Biochemist: The target is the E3 ubiquitin-protein ligase HERC2 from Symbiodinium, possibly just one domain of it.

Target sequence: MTSGGDSREVEGELVGVKNIVASEESFAAIRSDGSVVTWGQGGGRDLSAVRHQLHGIQWMAATDAAFAAARMDGRVVTWGSPESGGDSLDVQPHLREVVHIWSTARAFAALRQDGSVVTWGAAEYGGDCCHVQAQLCDVLEVAASHAAFAALRADGKVVSWGSAAAGGDSKEVEEQLIEVRHLAASSGAFAALTAGGRVVAWGSPEAGGDCTGVPDAL

Starting minibinder: MLSIFDKLFQIAKAKRKRYSDKEIKKELKKIGEQLLPIIGEGDIEITFPNGKTFKIIMKDGEVEVYQIN

Structural biologist: Every structure and binding outcome here is computed rather than measured.

Biochemist: What does R16N do in the binder's first helix?

Structural biologist: It is predicted to be neutral. Arg16 only grazes the target's Ser187 in this model, and the shorter asparagine finds no lasting partner, so little seems lost. The starting design remains the running best.

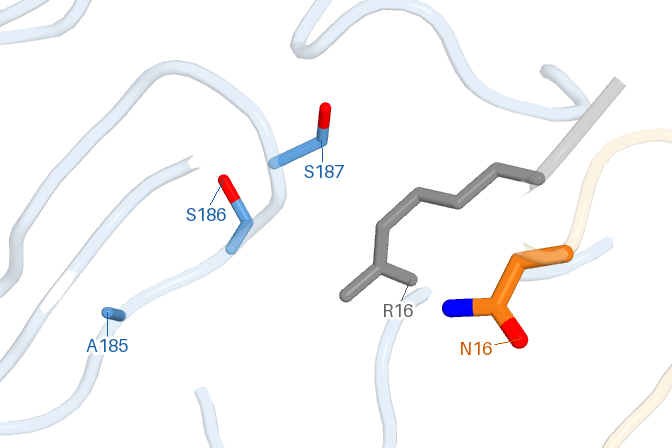
R16N is shown near target Ala185, Ser186 and Ser187, with the old side chain gray, the new one orange and target residues blue. The close-ups each come from a single predicted structure, whose polar contacts are dashed; the text counts only contacts that most of the models share.

Biochemist: And L2I/F48L, in the N-terminal loop and first strand?

Structural biologist: The candidate ranks about the same and is set aside. Isoleucine gives up Leu2's contact with target Ser7, while Leu48 skims target Ala22 just as phenylalanine does. Both contacts look peripheral.

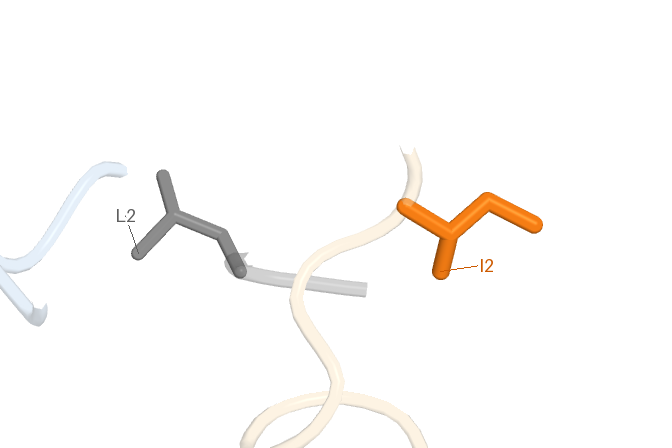
L2I is shown with the old binder overlaid on the new pose and no target residue close enough to draw.

Biochemist: What about F5I, early in the first helix?

Structural biologist: Predicted affinity falls. Phe5 lies in a hydrophobic patch formed by the target's Val10, Leu14, Phe27 and Trp39, and with isoleucine the binder cannot be placed reliably. Isoleucine is hydrophobic too, so its branched shape may be the difficulty. Phe5 stays.

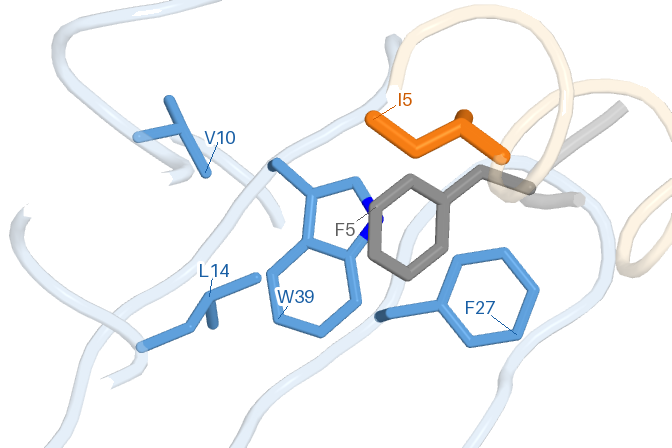
F5I is shown beside target Val10, Leu14, Phe27 and Trp39.

Biochemist: How does I44V fare in the first strand?

Structural biologist: It ranks worse. Ile44 rests against target Val17, Lys18 and Ile20, where the binder's strand pairs with the target's. The valine version has an uncertain pose, suggesting that one methylene less leaves this junction underfilled.

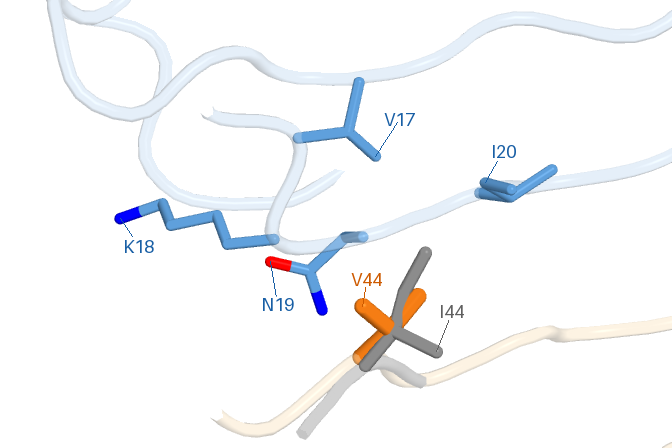
I44V is shown with target Val17, Lys18, Asn19 and Ile20.

Biochemist: Next is K15V/K59V, in the first helix and second strand.

Structural biologist: The pair is predicted to be beneficial and becomes the running best. Lys15's salt bridges to target Glu24 and Asp64 disappear, and neither valine holds a target contact. Elsewhere, binder Ile46 meets target Ile20, while binder Met1 leaves target Glu11. Those salt bridges appear dispensable, but the contacts don't clearly explain the gain or assign it to either mutation.

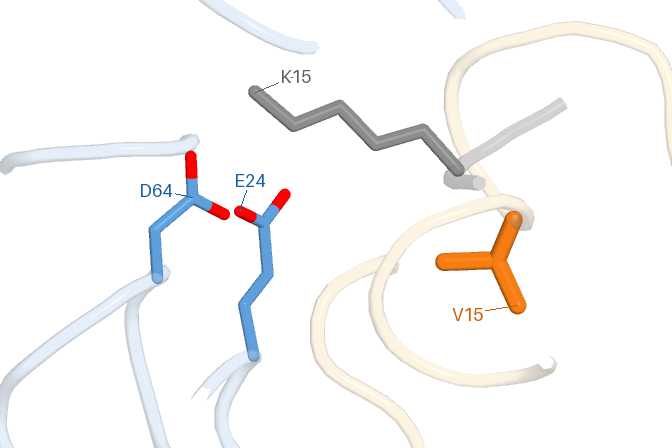
K15V is shown near target Glu24 and Asp64.

Biochemist: What happens with E45V/P49M, in the first strand and the loop after it?

Structural biologist: They are expected to hurt, and are dropped. Glu45 hydrogen-bonds to target Asn19 and pairs through its backbone with target Ile20, while Pro49 sits against target Ala22 and Ser23. The candidate has no dependable pose. Valine cannot form a side-chain hydrogen bond and methionine may crowd the loop, so either could be responsible.

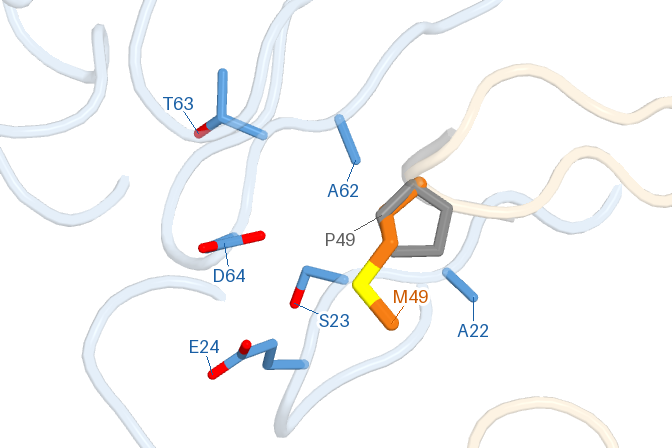
P49M is shown near target Ala22, Ser23, Glu24 and Asp64.

Biochemist: And L8F/I39V, one in each helix?

Structural biologist: This candidate ranks far worse. In the running best, Leu8 touches target Phe27 and Ile39 touches target Leu14; after the mutations, the model cannot settle on an arrangement. Enlarging one hydrophobic side chain while trimming another may spoil a close fit, though their effects cannot be separated.

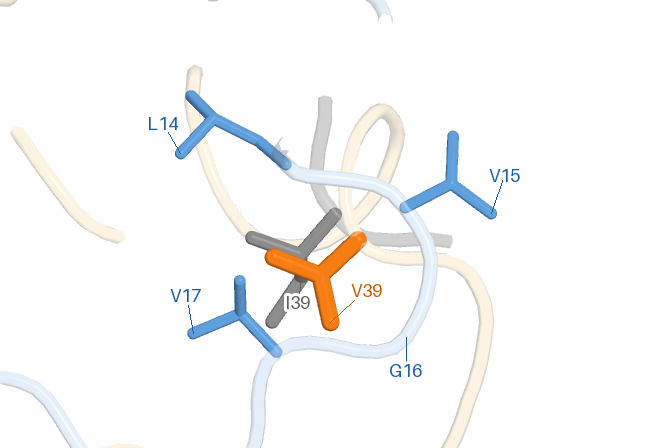
I39V is shown beside target Leu14, Val15, Gly16 and Val17.

Biochemist: What does R16H/P49M give?

Structural biologist: It is predicted to destabilize the complex. In the current running best, Arg16 forms a salt bridge with target Asp64, hydrogen-bonds to Thr104's backbone and to Ser187, and leans on Ala105 and His146. Histidine is shorter and mostly uncharged, and methionine again replaces the proline beside target Ala22 and Ser23. The pose becomes uncertain. Both candidates containing P49M rank worse, which makes it suspect without isolating it.

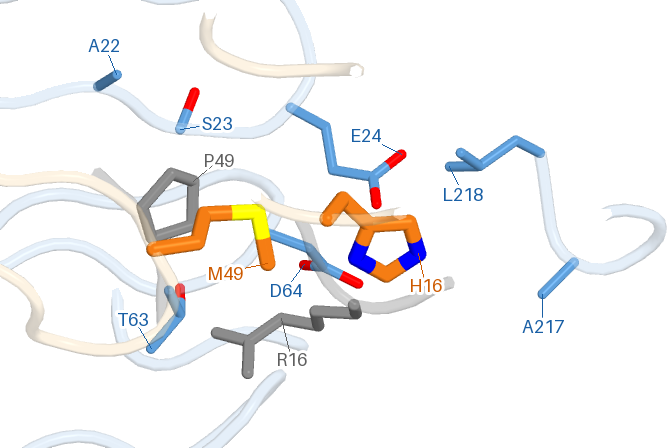
P49M and R16H are shown with nearby target residues, including Ala22, Ser23, Glu24 and Asp64.

Biochemist: How about F9E in the first helix?

Structural biologist: Predicted affinity rises, giving a new running best. Phe9 spans target Glu25, Ser26, Phe27 and Gly40. Glutamate keeps only the Phe27 contact, and binder Phe5 loses its own contact with that ring. Lost contacts don't explain a gain, but this partly polar spot may suit a flexible side chain whose methylenes touch the ring while its charge stays in water.

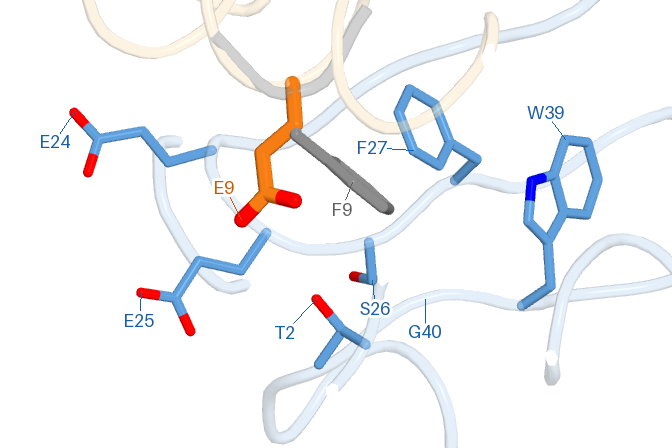
F9E is shown with target residues including Glu25, Ser26, Phe27, Trp39 and Gly40.

Biochemist: And A12N, one turn along?

Structural biologist: It ranks far better and is carried forward. Ala12 hardly reaches target Ala22, Ser23 and Glu24, whereas asparagine hydrogen-bonds to the backbone of Ser23 and Glu24 and lies against Phe27. Its amide probably anchors the helix by satisfying exposed backbone groups in that loop.

The pose also shifts. Binder Phe5 gains contacts with target Val10 and Glu11, and binder Lys13 leaves target Glu24. Binder Arg16 trades target Asp64 and Ala105 for a hydrogen bond to Glu24's backbone.

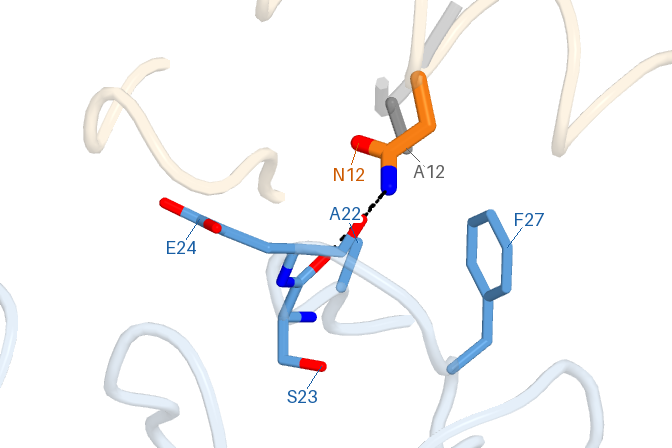
A12N is shown with target Ala22, Ser23, Glu24 and Phe27, the old binder overlaid on the new pose.

Biochemist: What comes of F5P/P49V?

Structural biologist: Together they are predicted to stabilize the complex, and they join the running best. Pro5 retains Phe5's contacts with target Val10, Glu11, Leu14 and Trp39, so an aromatic ring is not required. Proline is often comfortable in a helix's first turn, and its compact ring may fit where isoleucine does not.

At position 49, contact moves from target Ala22 and Ser23 to Ser23 and Glu24. Binder Met1 and Ser3 gain hydrogen bonds to target Arg8 and Ser7, respectively, while binder Arg16 releases target Glu24. Neither mutation can take the credit alone.

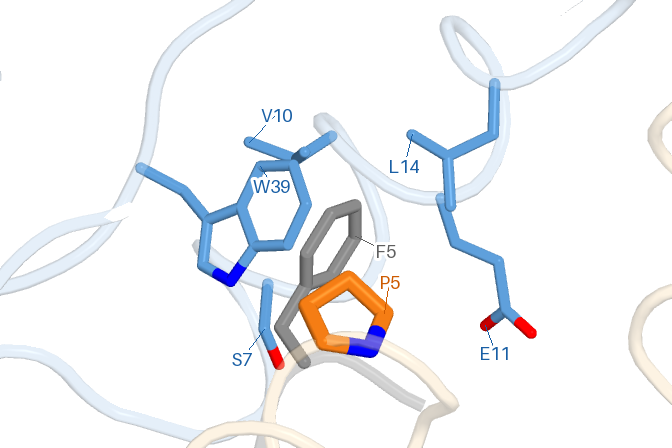
F5P is shown beside target Ser7, Val10, Glu11, Leu14 and Trp39.

Biochemist: What about I38A in the second helix?

Structural biologist: Predicted affinity falls sharply. Ile38 covers target Glu11 and Leu14, which alanine fails to reach. Binder Ile39 also loses its backbone bond to target Gly16, and binder Ile44 loses target Lys18 and Ile20. A new salt bridge from binder Arg16 to target Glu24 does not compensate. Ile38's bulk apparently seats this whole side of the interface, so it stays.

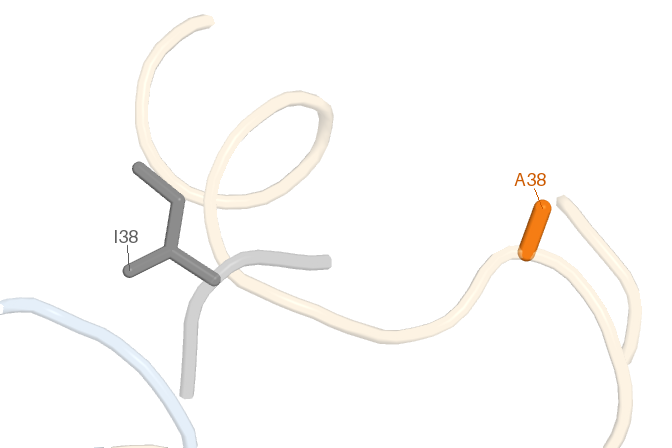
I38A is shown with the old binder overlaid on the new pose and no target residue near enough to draw.

Biochemist: And the loop mutations L2K/D43E?

Structural biologist: They are predicted to be neutral and are not kept. Lysine loses Leu2's faint contact with target Arg8. Asp43 brushes target Val17 and Lys18, and glutamate brushes only Val17. Binder Ile39 and Glu41 pick up target Leu14 and Gly16, respectively, without evident benefit.

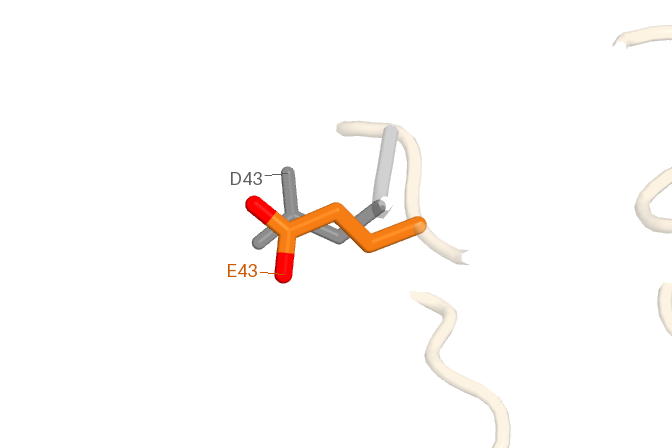
D43E is shown with no target residue within drawing range.

Biochemist: What does D6E do in the first helix?

Structural biologist: The ranking barely moves, so Asp6 stays. Its hydrogen bond to target Ser7 gives way to glutamate resting against Ser7 and Arg8. Binder Ser3 switches to Ser7's backbone, binder Glu9 gains a bond to Ser7, and binder Met1 loses target Arg8. These polar arrangements seem interchangeable.

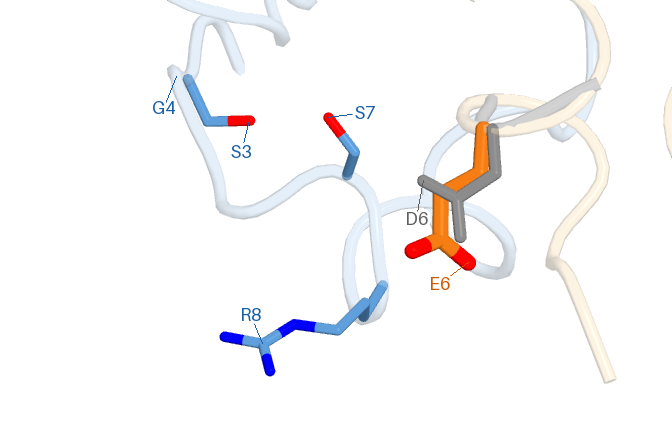
D6E is shown near target Ser3, Gly4, Ser7 and Arg8.

Biochemist: How does I39V/I44K fare?

Structural biologist: It is expected to hurt badly. Ile39's backbone bond to target Gly16 is replaced by valine touching target Val17. Lys44 contacts Val17 and hydrogen-bonds to its backbone, but loses Ile44's hold on target Lys18 and Ile20. Binder Ile38 also leaves target Leu14, although binder Arg16 gains a salt bridge to target Glu24. Weakened hydrophobic packing is a plausible cause, consistent with I44V, but either mutation may contribute.

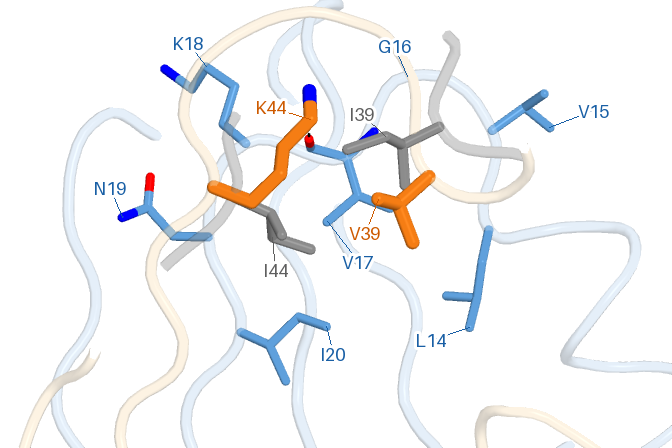
I44K and I39V are shown along the target stretch from Leu14 to Ile20.

Biochemist: What about D43E alone?

Structural biologist: It is predicted to make no real difference, and the running best stands. Glutamate keeps the charge and a marginal contact with target Val17, losing the one with Lys18. Target Leu14 exchanges binder Ile38 for Ile39, and binder Met1 loses its bond to target Arg8. Either acid seems acceptable here.

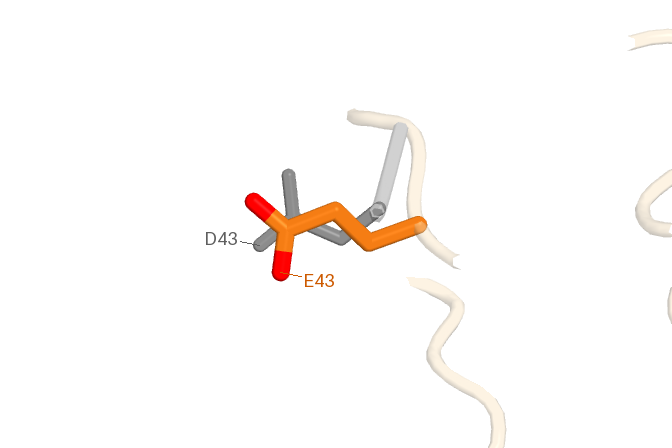
D43E is shown without target residues, none being close enough to draw.

Biochemist: And L8P/F48L?

Structural biologist: The pair ranks far worse. Leu8 lies against target Phe27 and Phe48 skims target Ala22, but the mutated binder has no trustworthy placement. F48L is tolerated alongside L2I, so suspicion falls on proline, which removes leucine's side chain and, this far into the helix, probably breaks its backbone hydrogen bonding.

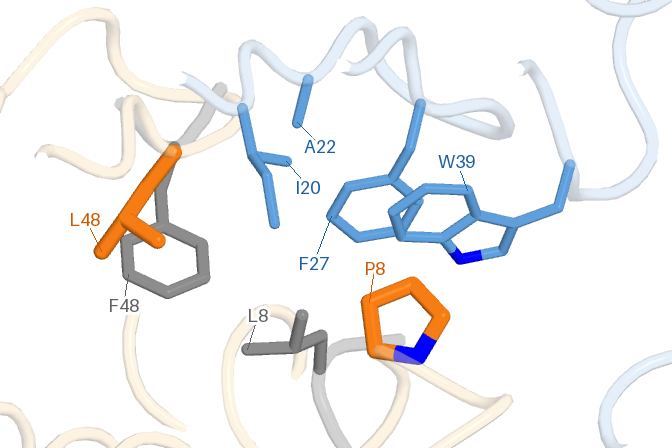
L8P and F48L are shown with target Ile20, Ala22, Phe27 and Trp39, the variant overlaid on the earlier pose.

Biochemist: Which design is best overall?

Structural biologist: The one carrying F5P/F9E/A12N/K15V/P49V/K59V. It ranks far better than the start, with a confidently predicted interface.

Final sequence: MLSIPDKLEQINKAVRKRYSDKEIKKELKKIGEQLLPIIGEGDIEITFVNGKTFKIIMVDGEVEVYQIN

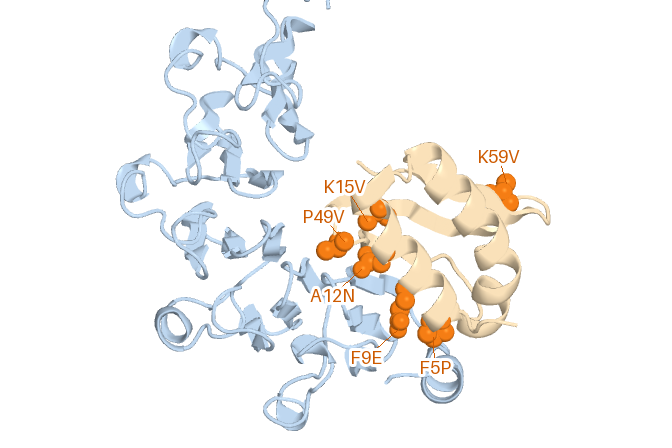
The final complex is shown with the target pale blue, the binder pale orange and side chains that differ from the start as orange spheres.

Biochemist: So what does this target want from a binder?

Structural biologist: The predictions favor a binder strand, from Ile44 to Thr47, whose backbone pairs with target Lys18, Ile20 and Ala22, beside well-fitted hydrophobic packing. That means isoleucine at binder position 38 over target Leu14, and at 44 against target Val17, Lys18 and Ile20. Leu8 and Ile39 also look worth keeping, though neither is mutated alone.

In the first helix, they favor asparagine at 12 to bond with the backbone at target Ser23, and glutamate over phenylalanine at 9 beside target Phe27. Proline at 5 suits the patch around target Val10, Leu14 and Trp39, at least together with valine at 49. Binder positions 2, 6 and 43 tolerate the changes tried, and Lys15's salt bridges appear unnecessary.

The predictions argue against shrinking Ile38 or Ile44 and against isoleucine at 5. Less certainly, because they appear only in pairs, they also disfavor lysine at 44, valine at 39, phenylalanine or proline at 8, and methionine at 49.